Q: What is the target, and where does the binder sit?

A: It is a phosphotransferase from Actinomycetes, possibly just one domain. The site is mainly helical, with hydrophobic Leu74, Val77 and Ala113 among charged Glu70, Asp78, Arg81, Arg85 and Glu117. All structures and binding effects here are computed predictions, not experimental results.

Q: The target sequence is: MVFTDHQLSGVIDWDTASPGPRIWDLAYLAYRLVPLVGPGNPDVEGHSLSESARRLRLLCDAYGHGCEPEAVILVAVDRLRDLARFTAERATGEHDPLRSHVNIYLQDANWIATHAETLAP

The starting design, a 68-residue minibinder, is: SSLVARVYAFADRYAAENGQRVRAISPGRDKDGNRVYMVPLADKKTERVVAIVFINKRTGEIYLMKLN

Predicted complex (target, then binder):
Amino acid sequence: MVFTDHQLSGVIDWDTASPGPRIWDLAYLAYRLVPLVGPGNPDVEGHSLSESARRLRLLCDAYGHGCEPEAVILVAVDRLRDLARFTAERATGEHDPLRSHVNIYLQDANWIATHAETLAP
Amino acid sequence: SSLVARVYAFADRYAAENGQRVRAISPGRDKDGNRVYMVPLADKKTERVVAIVFINKRTGEIYLMKLN
């Protein structure tokens, strides 16, 4: 968006939300329901990547509004990285249980990023 | 081989070396019309976007554009 035929001043347009669907909430829902988690997460359900991709497509289709799995995947990675940073900023002391949550979010974000093209062909 | 993982890995490394924070990835097109993923980098002190990392979706080439 920002760069084809647009000035860089259009960077603000990156934060402009349309009045339509809120992909931010759908991405977190996909993270929990597909689920979009790596093998180190205790919530793993053992689905193949192709089964996870099918489940993501079904969720997007049920949500509607032209929602595409690629968009959900990208937002999910961003949201987990943001949640990890937010959580890390609130952890106090090295034994704070919040630190294990930070690691889980980052591991899952990396797993999703690594498999993005398979999850959203 | 994953484009998203590769562009984030590059962005994380560059941002750490330059006092920057990696922002949200988005799809788009570069100035030549190539389909890309874009990862903006914001200065930690000012929070202004000062660079964008691109990965060309067809070729896998990663490149960076500085904004200042």

What does the binder swap Met38Thr do?

A: Met38, in the third strand, has no lasting target contact. Predicted binding is much stronger, and this variant becomes the working design. Thr38 makes no lasting contact either, but the binder shifts position. Threonine suits strands, so the effect may come through the fold.

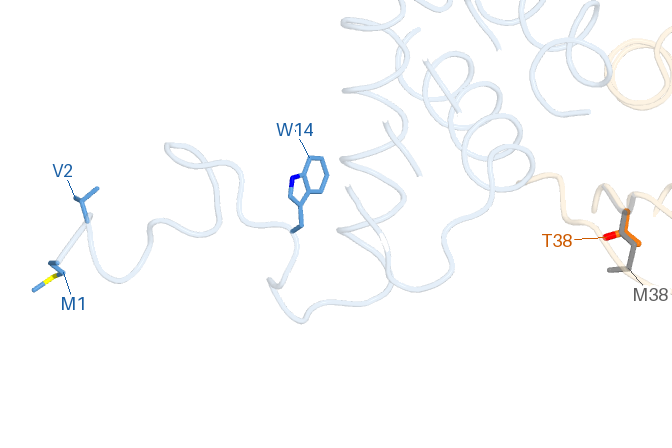
Met38Thr near target Met1, Val2 and Trp14, with the old side chain gray, the new one orange and target residues blue. Each close-up shows one of several predicted models, with close polar atoms joined by dashes; the text follows the consensus of the predictions, so the two can differ.

Q: What about Val49Pro with Leu67Arg?

A: Neither loop residue steadily touches the target. Predicted affinity increases, and both swaps are kept. The new residues form no steady contacts here, and binder Ser2 loses a hydrogen bond to the backbone of target Thr114. The contacts don't explain the gain, and neither swap can be credited alone.

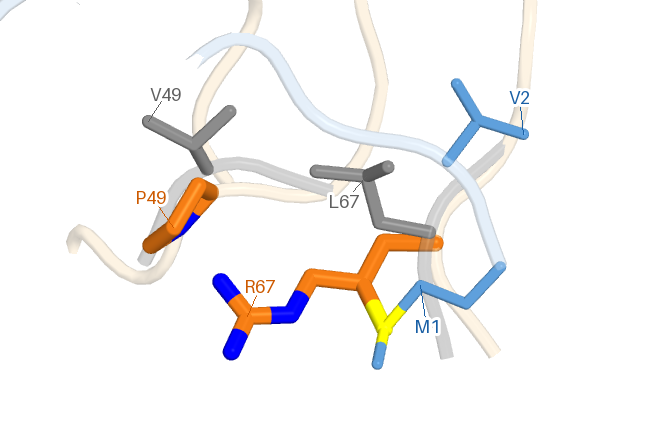
Val49Pro and Leu67Arg near target Met1 and Val2, with the old binder laid onto the new pose.

Q: And Lys66Arg?

A: Lys66, in the fifth strand, does not engage the target. Predicted binding is about the same, so lysine stays. Although the pose moves, arginine keeps the charge and also finds no partner.

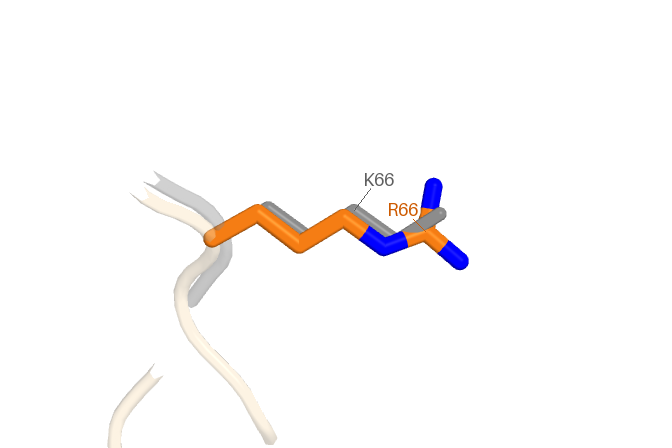
Lys66Arg, with no target residue close enough to draw.

Q: What happens with Tyr37Gln?

A: Tyr37, in the third strand, hydrogen-bonds to target Glu70 and lies against both Glu70 and Leu74. Predicted affinity decreases sharply, and the swap is dropped. The binder can no longer be placed reliably. Glutamine can donate a hydrogen bond, but probably cannot replace the ring's broad packing surface.

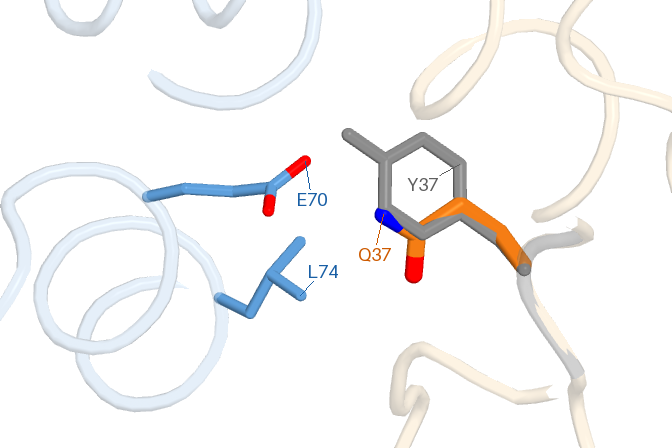
Tyr37Gln laid onto the earlier pose, beside target Glu70 and Leu74.

Q: How do Leu3Phe and Arg23Lys fare together?

A: Leu3, in the first helix, grazes target Glu117, and loop residue Arg23 grazes target Asp78. Predicted binding is weaker, so neither is kept. The pose shifts, Phe3 hydrogen-bonds to Glu117 through its backbone, and Lys23 still only brushes Asp78. These contacts don't show which swap is responsible.

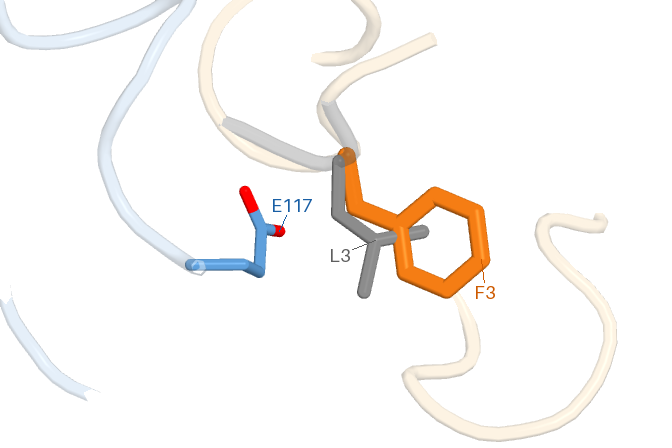
Leu3Phe beside target Glu117.

Q: What about Ser1Gln with Tyr8Leu?

A: Ser1 has no regular contact, while Tyr8, in the first helix, rests on target Val77 and Arg81. Predicted binding is stronger, and both join the working design. Gln1 stays free, and Leu8 lightly touches Val77, Arg81 and Ala113. A smaller, helix-friendly hydrophobic residue may fit better, though its effect cannot be separated from that of Gln1.

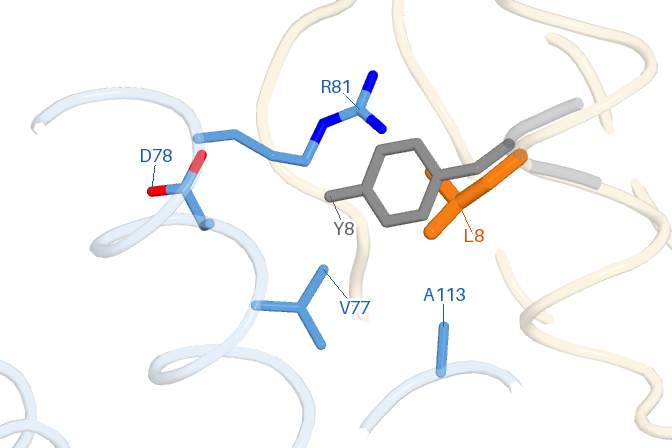
Tyr8Leu among target Val77, Asp78, Arg81 and Ala113.

Q: What does Ala24Asn do?

A: Ala24 sits in a loop against target Asp78. Predicted affinity hardly changes, and alanine stays. In a shifted pose, Asn24 keeps that contact and hydrogen-bonds to target Ser18, while binder Arg21 meets target Arg85. The new bond may merely replace one with water.

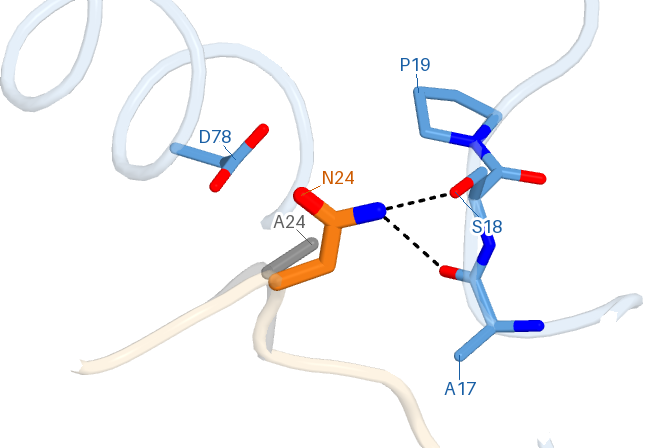
Ala24Asn near target Ala17, Ser18, Pro19 and Asp78, with the old binder laid onto the new pose.

Q: And Leu8Asn with Val22Ala?

A: Leu8 brushes target Val77, Arg81 and Ala113, and Val22, in the first strand, brushes Arg81. Predicted binding is far weaker, and the pair is discarded. No dependable placement emerges. Losing hydrophobic bulk may disturb the interface or the binder's own fold, and either swap could be the cause.

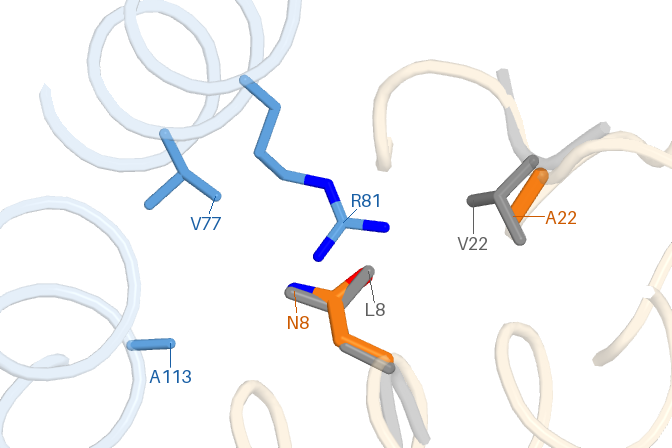
Leu8Asn and Val22Ala laid onto the earlier pose, near target Val77, Arg81 and Ala113.

Q: What happens with Ala5Phe?

A: Ala5, in the first helix, lies against target Ala113. Predicted affinity holds about level, so the working design is unchanged. Phe5 touches the same residue, suggesting room for a ring but little for it to gain.

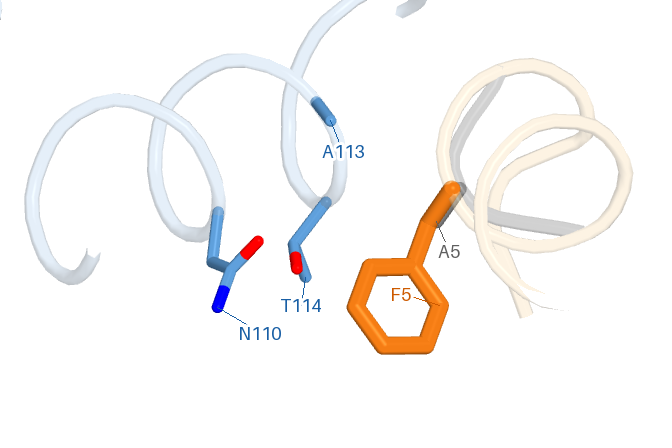
Ala5Phe near target Asn110, Ala113 and Thr114.

Q: How does Tyr37Arg fare?

A: Tyr37 supplies the hydrogen bond to target Glu70 and the cover over Leu74. Predicted binding is much weaker, so tyrosine stays. The binder's position becomes uncertain. Arginine could in principle pair with Glu70, but a flexible, charged chain seems a poor substitute for a ring against leucine.

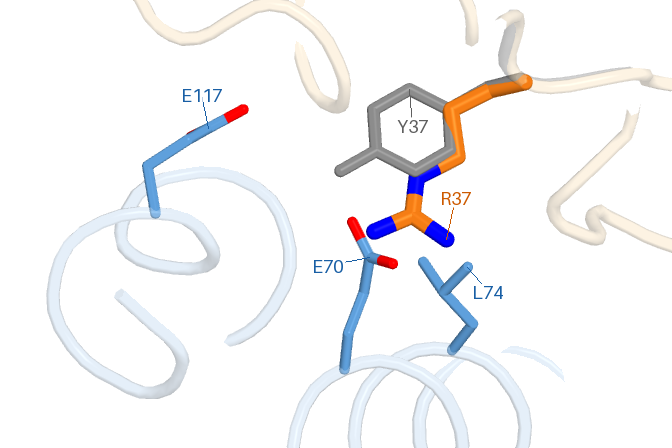
Tyr37Arg laid onto the earlier pose, near target Glu70, Leu74 and Glu117.

Q: What about Arg21Lys?

A: Arg21, in the first strand, sits near target Arg85, another positive charge. Predicted binding is essentially unchanged, and the swap is not kept. The pose moves and Lys21 has no steady contact, which suggests that the repulsion costs little.

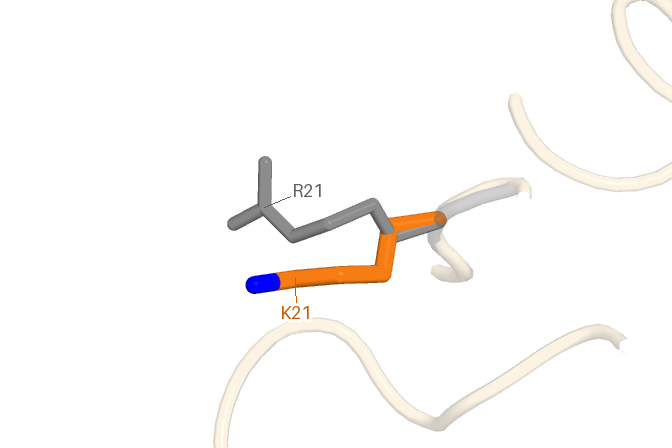
Arg21Lys with the old binder laid onto the new pose and no target residue close enough to draw.

Q: And Leu8Asp with Val22Trp?

A: Both old residues lightly touch target Arg81, and Leu8 also reaches Val77 and Ala113. Predicted affinity decreases steeply, so both are dropped. The variant has no trustworthy placement. A charge beside hydrophobic residues could be costly, as could tryptophan's bulk, and the two cannot be told apart.

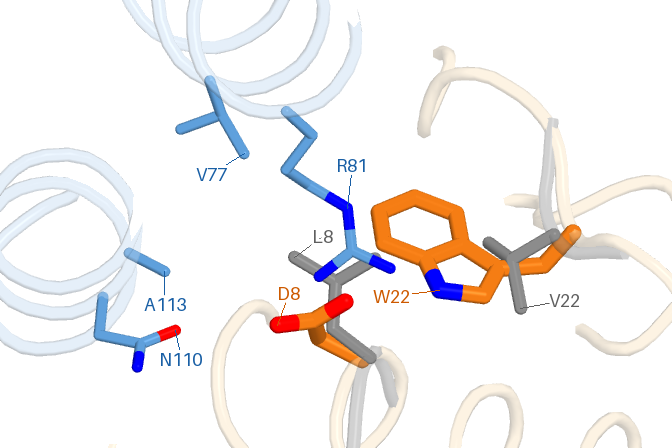
Leu8Asp and Val22Trp laid onto the earlier pose, near target Val77, Arg81, Asn110 and Ala113.

Q: What does Ile25Leu do?

A: Ile25, in a loop, nestles against target Leu74. Predicted affinity decreases, and isoleucine stays. Leu25 still meets Leu74 and its backbone hydrogen-bonds to target Asp78, but the pose shifts. The contacts don't account for the loss; isoleucine's branching close to the backbone may shape the loop better.

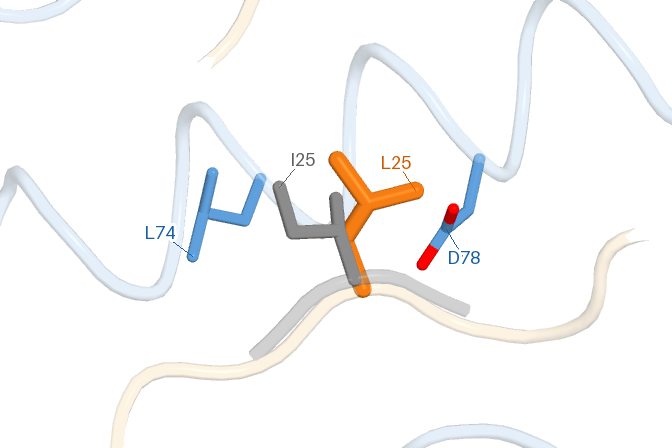
Ile25Leu near target Leu74 and Asp78, with the old binder laid onto the new pose.

Q: What happens with Tyr37Ser?

A: Tyr37 touches target Leu74 with its ring and bonds to Glu70. Predicted binding is far weaker, and the swap is discarded. Ser37 makes no lasting contact, probably because its hydroxyl lacks the reach and the ring is gone. The binder shifts, bringing its Phe10, Arg21 and Ile52 against target Phe3, Arg85 and Trp14 respectively, but this does not compensate.

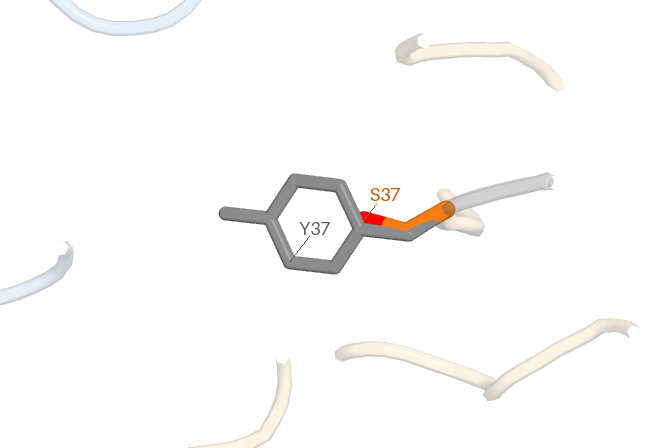
Tyr37Ser with the old binder laid onto the new pose and no target residue close enough to draw.

Q: How about Ile25Glu?

A: Ile25 makes a hydrophobic contact with target Leu74. There is a large decrease in predicted affinity, so the working design stands. The binder cannot be positioned with confidence. Glutamate likely suits neither nonpolar Leu74 nor the nearby negative charge of target Asp78.

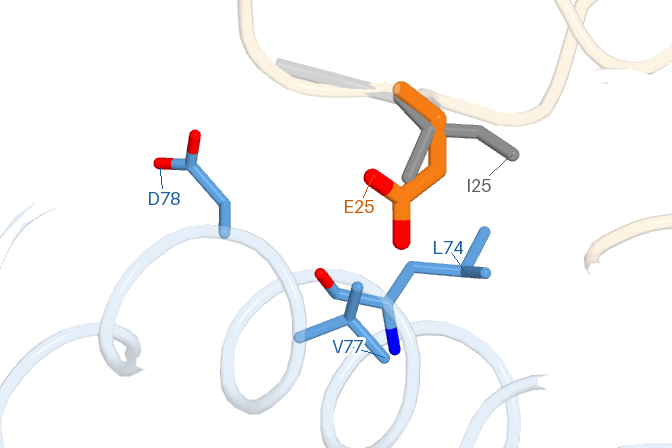
Ile25Glu laid onto the earlier pose, near target Leu74, Val77 and Asp78.

Q: And Leu3Lys?

A: In the working design, the backbone of Leu3 hydrogen-bonds to target Glu117. Predicted binding is stronger, and the swap is carried forward. Lys3 keeps that bond without forming a salt bridge. Longer-range attraction to Glu117, or a side chain better suited to water, may explain the gain.

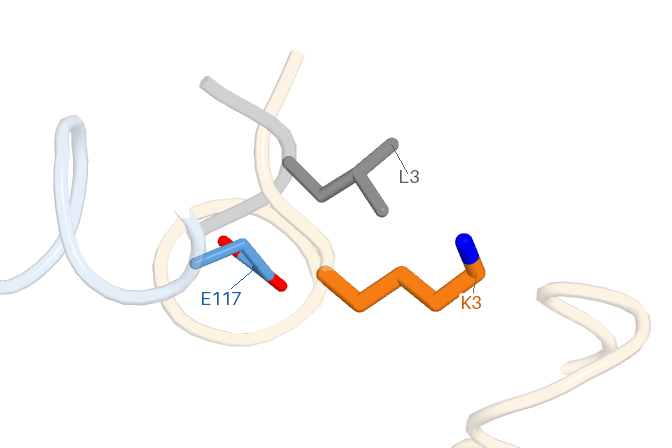
Leu3Lys beside target Glu117.

Q: What does Val22Glu do?

A: Val22 just grazes target Arg81. Predicted affinity decreases, so valine stays. Glu22 forms a salt bridge with Arg81 and binder Ala24 settles against target Asp78, but the backbone of binder Ile25 loses its hydrogen bond to Asp78. Valine may support this strand and the following loop in a way that outweighs the added charge pair.

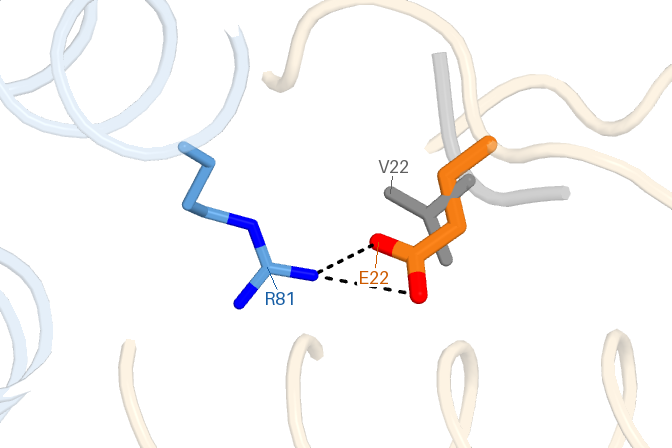
Val22Glu beside target Arg81.

Q: Which design is best overall?

A: It carries Ser1Gln, Leu3Lys, Tyr8Leu, Met38Thr, Val49Pro and Leu67Arg. Its interface is modelled with confidence, and predicted binding is far stronger than at the start. Its sequence is: QSKVARVLAFADRYAAENGQRVRAISPGRDKDGNRVYTVPLADKKTERPVAIVFINKRTGEIYLMKRN

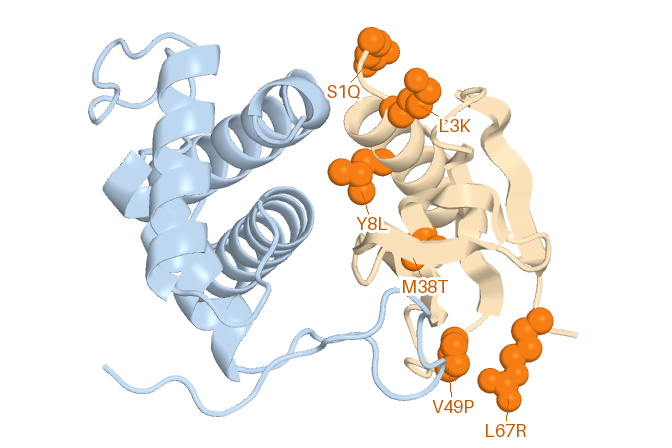
The final complex, with the target pale blue, the binder pale orange and side chains that differ from the start as orange spheres.

Q: What does this target want from a binder?

A: The predictions favor hydrophobic cover for target Leu74, supplied by binder Val4, Ile25, Pro27 and Tyr37. Position 37 prefers tyrosine, which combines a ring with a hydrogen bond to target Glu70, and position 25 prefers isoleucine.

Around this patch, binder Asp12 and Lys57 form salt bridges with target Arg81 and Glu70, while Ser2 and the backbone of Lys3 hydrogen-bond to target Glu117. Binder Pro49, Ile52 and Arg67 also lie against target Trp14 in the final model. Apart from Lys3, none of these was tested alone.

The predictions also favor lysine at position 3, threonine at 38 and valine at 22, with leucine at 8 supported only by paired swaps. Binder positions 5, 21, 24 and 66 tolerate the swaps tried. They argue against losing the ring at 37, putting glutamate at 22 or 25, changing 8 and 22 together, and assuming that an extra hydrogen bond or salt bridge must help.